The target is the ArnR1-like winged helix-turn-helix domain-containing protein from Thermocladium.

Target sequence: MRDSKKKRSRIEIIADILKYLDNNGCSRPTRMSTALNLSYDKLMDYVKELAAKGMIETNIEGICITSRGLQFLREYIRWSSFAKSFGIDI

Starting nanobody binder, numbered sequentially along the chain: QVQLQESGGGLVQAGGSLRLSCAASGRTSDLAAMGWFRQAPGKEREFVAAIDLIFDITYDADSVKGRFAISRDNAKNTVYLQMNSLKPEDTAVYYCAAADRLRGPYDPESYDYWGQGTQVTVSS

Computed backbone of the complex, before any changes:
């Protein structure tokens, strides 16, 4: 479990965004920013980056994870779990 | 169906400016993105700029960053490309593109609708 007082790394924040979308489906950024503890502007910076990489898409339903984003999330979770078995948080 | 009409192309001196427009018509309520690509003779179509119509996020190619700016007029279903500090290498046919989903703004295959193109010629 991550220390809630420390700043999350960029990859941790990206993973949190993708987890949220995987769990909740296409989502609106105002609700996401609250749930993910990010300012609206900060969240939208990540949305821009992730859309550019094809890991999310945007449409009239909101922000949606893609198959490429889901693949990234699954690999991140596997690697994070492996590192954690050695007592390393990533 | 969505139809796209480009305008604003022409001949301009190096260092000059042009403003391209693209008007979308038809069933435009579901559009998520509009953007600009360009193609010079003998070259592949290249990404220039795009805008997310849902969240107003803009994307620019590195080659035009700081010189070109995409914007929109939501009431008119129109996007603009302001092109400043033009160089001879900006000479190309500029195509407007649009998509119902924005997933990878740089890839021409991500776009569902295309205009006929407008010629921009930058003389040295």
């Amino acid at each position: 479990m991550r220390d809630s007082k420390k700043k999350r790394s960029r990859i941790e924040i990206i993973a949190d965004i993708l987890k949220y979308l995987d769990n909740n489906g296409c989502s609106r950024p105002t609700r996401m920013s609250t749930a993910l503890n990010l300012s609206y502007d900060k969240l939208m910076d990540y949305v821009k980056e992730l859309a550019a990489k094809g890991m999310i898409e945007t449409n009239i339903e909101g922000i949606c994870i893609t198959s490429r984003g889901l693949q990234f999330l699954r690999e991140y979770i596997r690697w994070s779990s492996f590192a954690k078995s050695f007592g390393i948080d990533i | 169906q969505v139809q796209l009409q480009e305008s604003g192309g022409g001949l301009v001196q190096a260092g000059g400016s042009l403003r391209l427009s693209c008007a979308a018509s038809g069933r435009t309520s579901d559009l998520a993105a509009m953007g600009w690509f360009r193609q010079a003779p003998g070259k592949e179509r290249e990404f220039v700029a795009a805008i997310d119509l849902i969240f107003d996020i803009t994307y620019d190619a590195d080659s035009v960053k700081g010189r070109f700016a995409i914007s929109r007029d939501n009431a008119k279903n129109t996007v603009y490309l302001q092109m400043n500090s033009l160089k001879p290498e900006d000479t190309a046919v500029y195509y407007c593109a649009a998509a119902d989903r924005l997933r990878g703004p740089y890839d021409p295959e991500s776009y569902d609708y295309w205009g006929q193109g407008t010629q921009v010629t930058v003389s040295s």

All structures and binding outcomes here come from computation, not measurement.

## Mutant 1

Problem: The starting binder, our first parent, receives aspartate 52 to glutamine (CDR2) and arginine 103 to tryptophan (CDR3). Is predicted binding stronger or weaker?

Solution: Much weaker. Gln52 keeps the hydrogen bond to target Thr58. Trp103 still lies against target Glu57 but, being uncharged, loses arginine's salt bridge. That is a plausible cause, though neither substitution is tested alone.

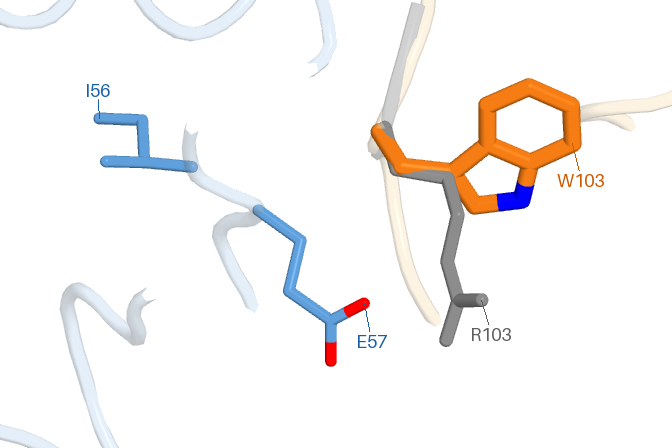
Arginine 103 to tryptophan near target Ile56 and Glu57, with the old side chain gray, the new orange and target residues blue. The close-ups each come from a single predicted structure, whose polar contacts are dashed; a bond that most other predictions lack is treated as absent in the text.

## Mutant 2

Problem: With tyrosine 59 to valine (CDR2) and tyrosine 106 to phenylalanine (CDR3), can the mutant out-bind the parent?

Solution: No, it is predicted to fall far short. In the parent, both tyrosines rest on target Ala52, and Tyr59 also meets Lys48. Valine may be too short to cover this helix, but the mutant yields no reliable complex to inspect.

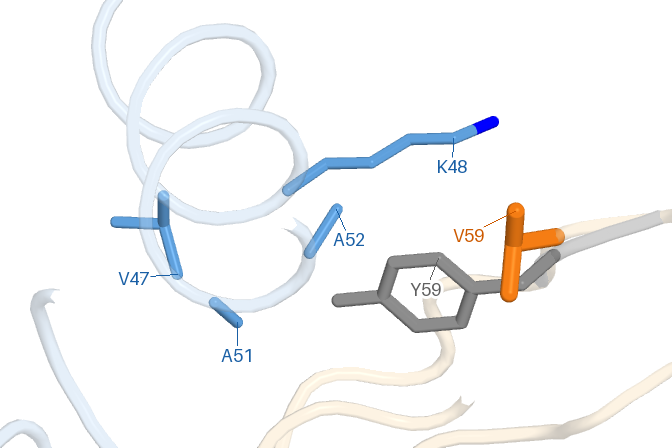
Tyrosine 59 to valine, overlaid on the parent's pose, near target Lys48 and Ala52.

## Mutant 3

Problem: After phenylalanine 55 to asparagine (CDR2) and aspartate 100 to valine (CDR3), does predicted binding go down?

Solution: Yes, it does. Phe55 fills a largely nonpolar patch formed by target Pro29, Met44, Thr58, Gly62 and Ile63. Asn55 touches Met44 and hydrogen-bonds to Thr58, perhaps poor compensation for lost hydrophobic contact. Binder position 100 stays peripheral.

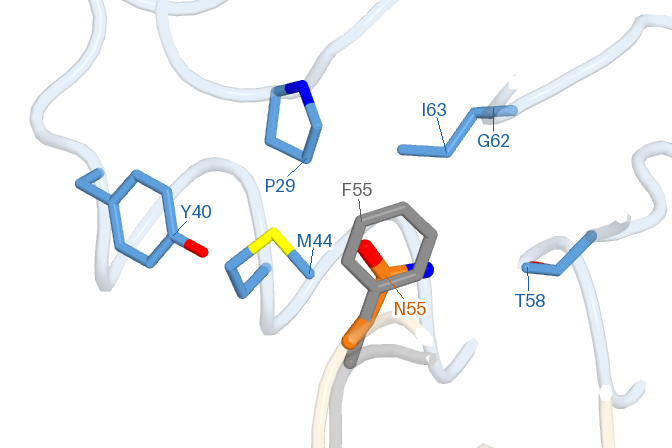
Phenylalanine 55 to asparagine near target Pro29, Met44, Thr58 and Ile63.

## Mutant 4

Problem: Would aspartate 30 to glutamine (CDR1) with tyrosine 59 to lysine loosen the binder's grip?

Solution: Yes, sharply, according to the prediction, which finds no dependable pose. Asp30 only grazes target Ile60 in the parent. Lys59 would replace a ring with a positive charge beside target Lys48, making repulsion a possibility.

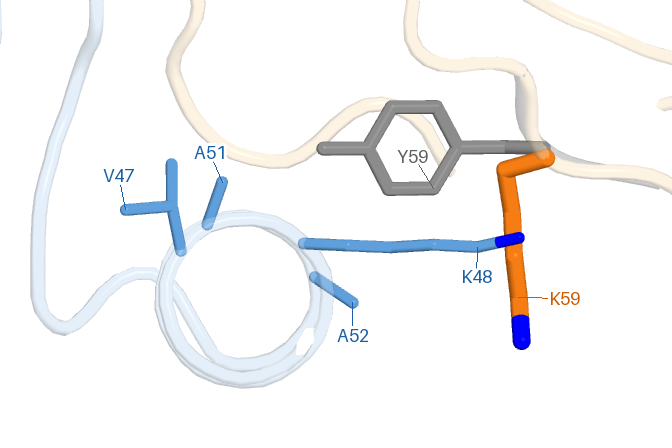
Tyrosine 59 to lysine, overlaid on the parent's pose, near target Lys48 and Ala52.

## Mutant 5

Problem: Is predicted binding stronger or weaker with tyrosine 59 to glutamine and proline 105 to leucine (CDR3)?

Solution: Much weaker, and the binder cannot be placed with confidence. Both original rings lie against target Ala52. Losing tyrosine's flat face or proline's backbone rigidity could be responsible.

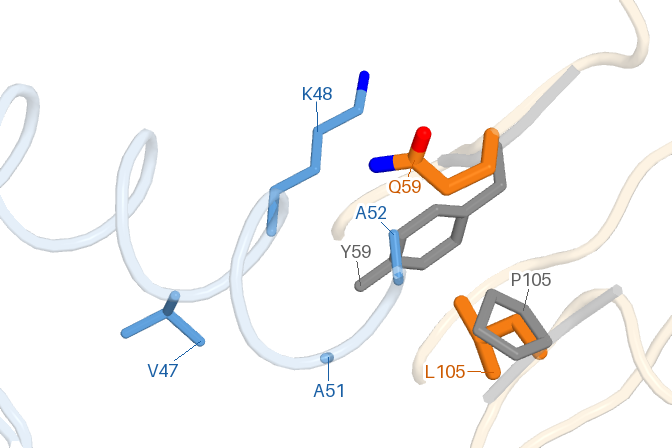
Tyrosine 59 to glutamine and proline 105 to leucine, overlaid on the parent's pose, near target Lys48 and Ala52.

## Mutant 6

Problem: Can phenylalanine 55 to tyrosine with arginine 101 to threonine (CDR3) out-bind the parent?

Solution: Yes, in the model it can, and this becomes the parent. Tyr55 keeps the ring's contacts except target Gly62. Thr101 gives up a salt bridge to target Glu57 but still touches it and adds Asn59. That bridge appears dispensable, though neither substitution can take sole credit.

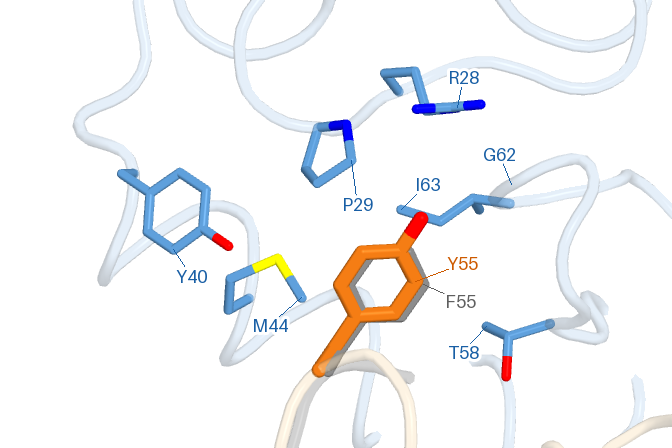
Phenylalanine 55 to tyrosine near target Pro29, Met44, Thr58 and Ile63.

## Mutant 7

Problem: After leucine 102 to phenylalanine (CDR3), does predicted binding go down?

Solution: No, it goes up, and the substitution is kept. The backbone hydrogen bond to target Thr58 survives, while the new ring reaches target Ala51, probably burying more nonpolar surface. Binder Tyr59 also gains a hydrogen bond to the backbone of target Lys48.

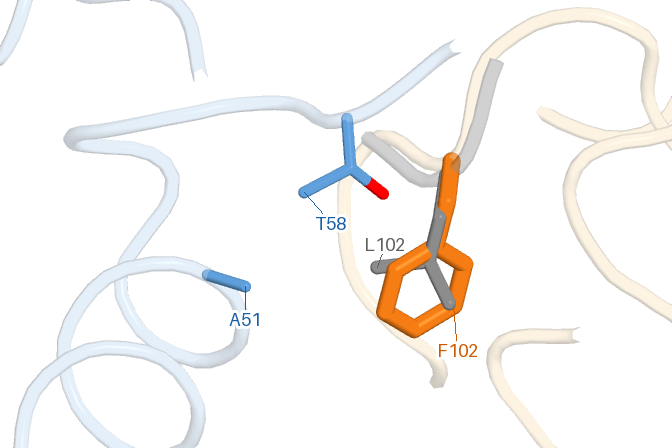
Leucine 102 to phenylalanine near target Ala51 and Thr58.

## Mutant 8

Problem: Would isoleucine 54 to aspartate (CDR2) loosen the grip?

Solution: Yes, the predicted grip loosens greatly. Ile54 nestles against target Asn59 and Ile60, whereas Asp54 only brushes Asn59. A short, charged side chain probably suits this spot poorly. Binder Arg103 also loses its salt bridge.

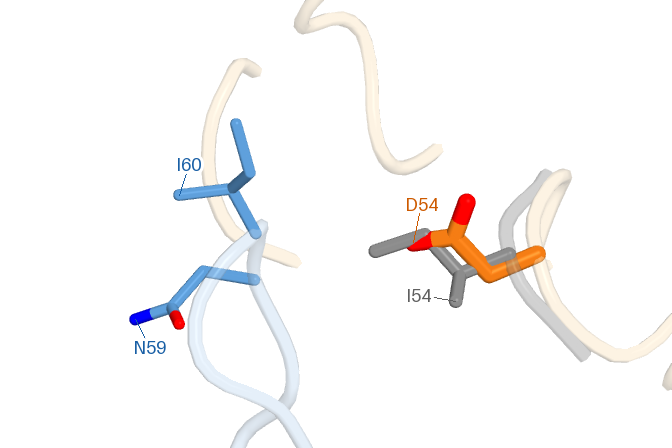
Isoleucine 54 to aspartate near target Asn59 and Ile60.

## Mutant 9

Problem: Is predicted binding stronger or weaker with tyrosine 55 to valine and aspartate 100 to asparagine?

Solution: Stronger, so both substitutions enter the parent. Val55 retains only target Ile63, and Asn100, now uncharged, stays peripheral. Binder Asp52 and Ile54 newly press against target Thr58, while Thr101 leaves target Asn59. The smaller valine may let CDR2 settle closer, but the contacts do not clearly explain the gain.

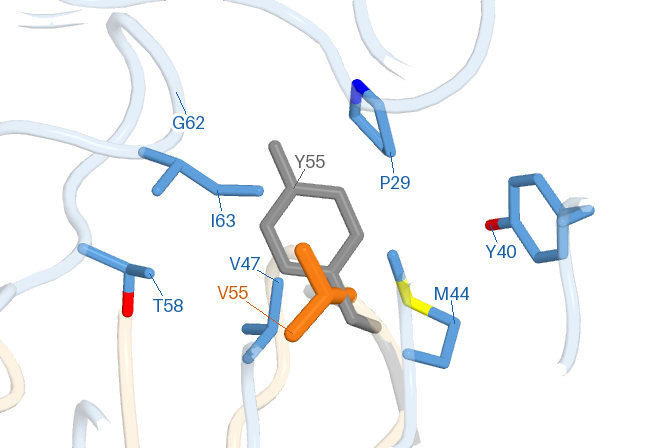
Tyrosine 55 to valine near target Pro29, Met44, Thr58 and Ile63.

## Mutant 10

Problem: Can isoleucine 54 to glutamine with tyrosine 106 to leucine out-bind the parent?

Solution: No, it is expected to fall far short, with no trustworthy pose. Polar glutamine replaces the hydrophobic side chain against target Thr58, Asn59 and Ile60, and leucine replaces a ring on Ala52. Either could matter.

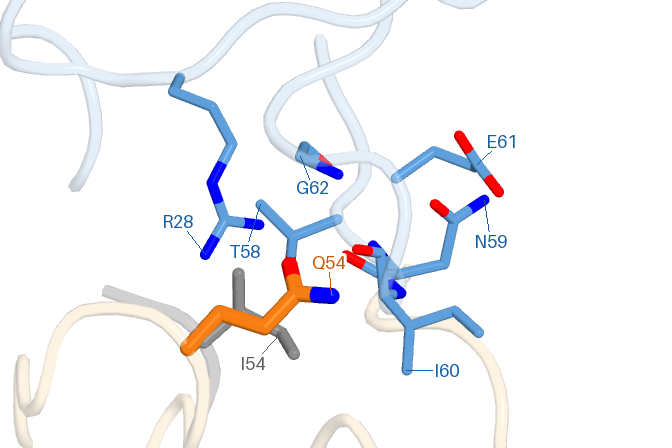
Isoleucine 54 to glutamine, overlaid on the parent's pose, near target Thr58, Asn59 and Ile60.

## Mutant 11

Problem: After valine 55 to threonine and glycine 104 to arginine (CDR3), does predicted binding go down?

Solution: Yes, steeply. Thr55 still touches target Ile63. Where glycine skimmed target Ala51, Arg104 forms a backbone hydrogen bond and also meets Gly54. These contacts do not explain the drop; a hydroxyl in a nonpolar patch or strain from replacing glycine might.

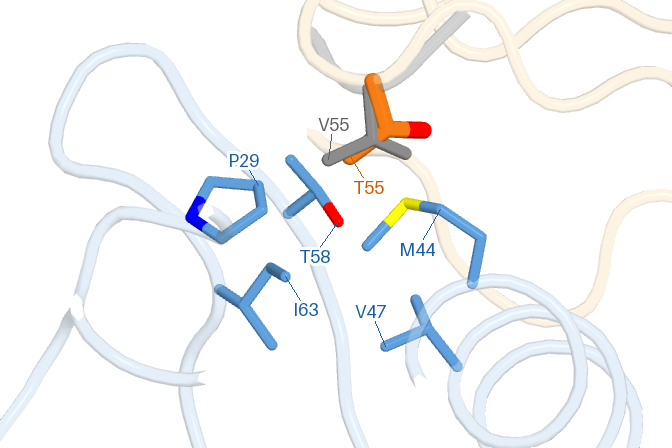
Valine 55 to threonine near target Pro29, Met44 and Ile63.

## Mutant 12

Problem: Would phenylalanine 102 to tyrosine with tyrosine 106 to arginine loosen the grip?

Solution: Yes, the model predicts a far looser grip and no reliable placement. The parent's rings cover target Ala51 and Ala52. These small nonpolar residues may be poor neighbors for an added hydroxyl or charge.

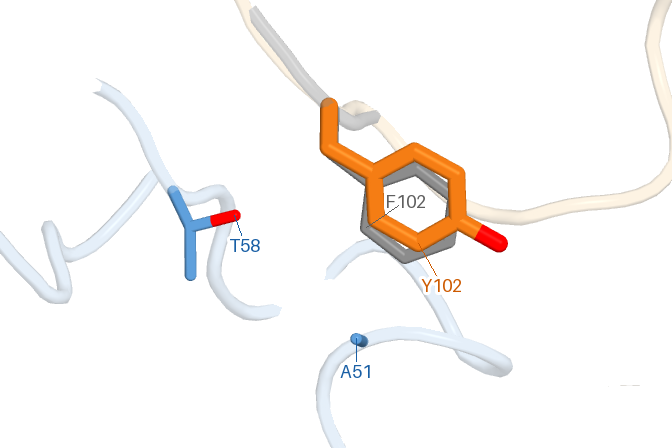
Phenylalanine 102 to tyrosine near target Ala51 and Thr58.

## Mutant 13

Problem: Is predicted binding stronger or weaker with isoleucine 54 to alanine?

Solution: Weaker. Ala54 hardly reaches target Thr58 and Asn59 and loses Ile60. Since alanine adds no charge, isoleucine's nonpolar bulk itself seems to matter.

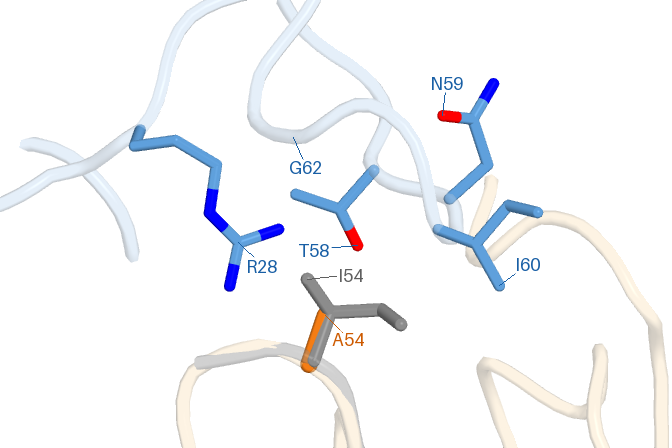
Isoleucine 54 to alanine near target Thr58, Asn59 and Ile60.

## Mutant 14

Problem: Can asparagine 100 to glutamine with glycine 104 to glutamate out-bind the parent?

Solution: No, it is computed to fall far short. Gln100 stays peripheral. Glu104 gains a salt bridge to target Arg68, a backbone hydrogen bond to Ala51 and contact with Gly54. However, binder Phe102 and Tyr106 come off target Ala51 and Ala52. Both charges tried at 104 accompany large losses, suggesting that the loop needs glycine's small size or flexibility.

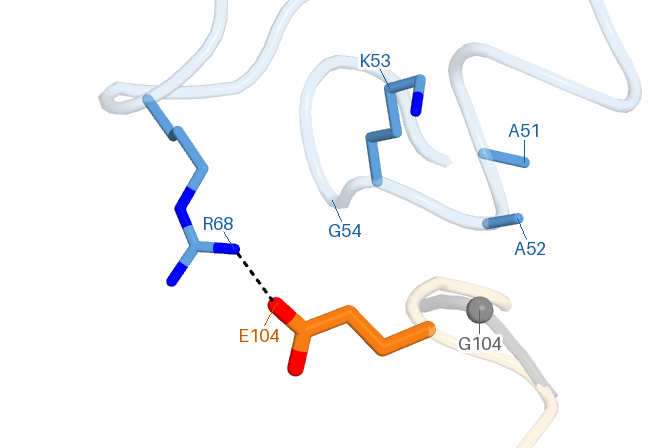
Glycine 104 to glutamate near target Ala51, Gly54 and Arg68.

## Mutant 15

Problem: After serine 29 to leucine (CDR1) and tyrosine 59 to phenylalanine, does predicted binding go down?

Solution: Yes, it does. Leu29, like serine, only grazes target Ile60. Phe59 lies on target Lys48 and Ala52 but lacks the hydroxyl to bond with the Lys48 backbone, which may explain the loss. Binder Phe102 and Pro105 also slip off the target's alanines.

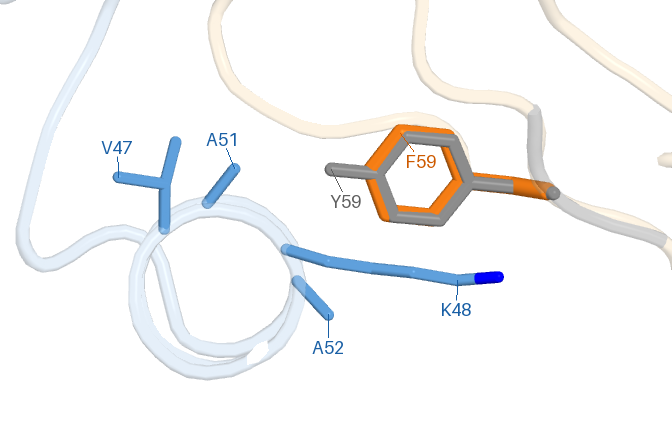
Tyrosine 59 to phenylalanine near target Lys48 and Ala52.

## Mutant 16

Problem: Would valine 55 to phenylalanine with phenylalanine 102 to leucine loosen the grip?

Solution: Yes, a looser grip is predicted. Phe55 refills its patch, but Leu102 loses target Ala51. Binder Asp52 and Ile54 ease away from target Thr58, and Tyr59 loses its hydrogen bond. Mutant 7 suggests that leucine accounts for at least part of the decline.

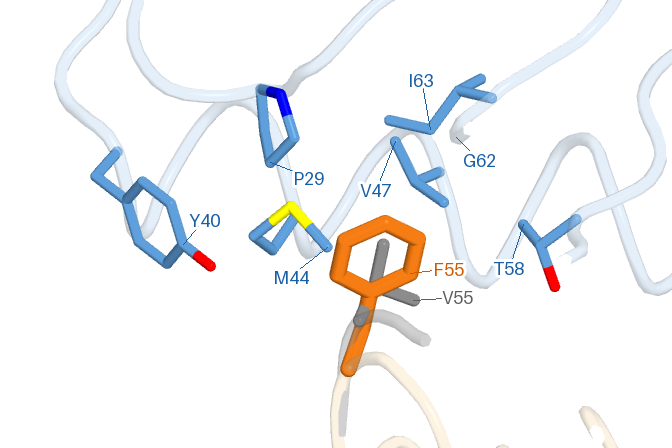
Valine 55 to phenylalanine near target Pro29, Met44, Thr58 and Ile63.

## What the predictions favor

The best design is mutant 9, carrying Val55, Asn100, Thr101 and Phe102. It has a confidently modelled interface and is predicted to bind far better than the start.

Final sequence: QVQLQESGGGLVQAGGSLRLSCAASGRTSDLAAMGWFRQAPGKEREFVAAIDLIVDITYDADSVKGRFAISRDNAKNTVYLQMNSLKPEDTAVYYCAAANTFRGPYDPESYDYWGQGTQVTVSS

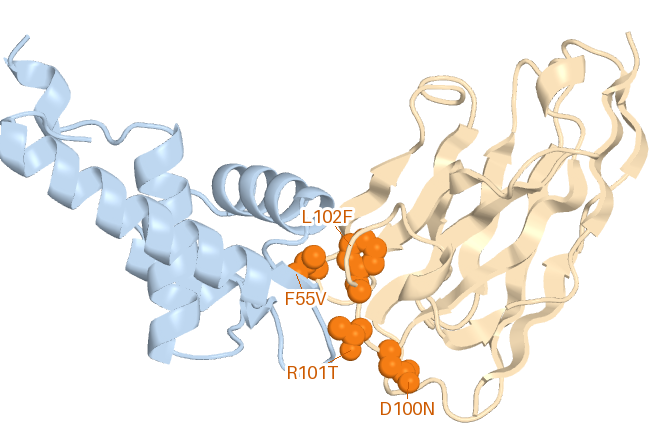
The final complex, with the target pale blue, the binder pale orange and side chains that differ from the start as orange spheres.

Against the target's helix, the predictions favor rings: Tyr59 with its hydroxyl at Lys48, Phe102 on Ala51, and Pro105 and Tyr106 on Ala52. The unvaried binder Ile57 covers target Met44, Val47 and Lys48.

Along the neighboring strand and loop, they favor a bulky hydrophobe at binder position 54, Asp52 hydrogen-bonded to target Thr58, and Arg103 paired with target Glu57. Position 55 accommodates valine or an aromatic ring beside target Ile63, and position 101 needs no charge.

They disfavor shrinking or charging Ile54, small polar residues at 55, and replacing Tyr59, Gly104 or Tyr106. Apart from Phe102 and Ile54, these preferences rest on paired substitutions or modelled contacts and are less certain.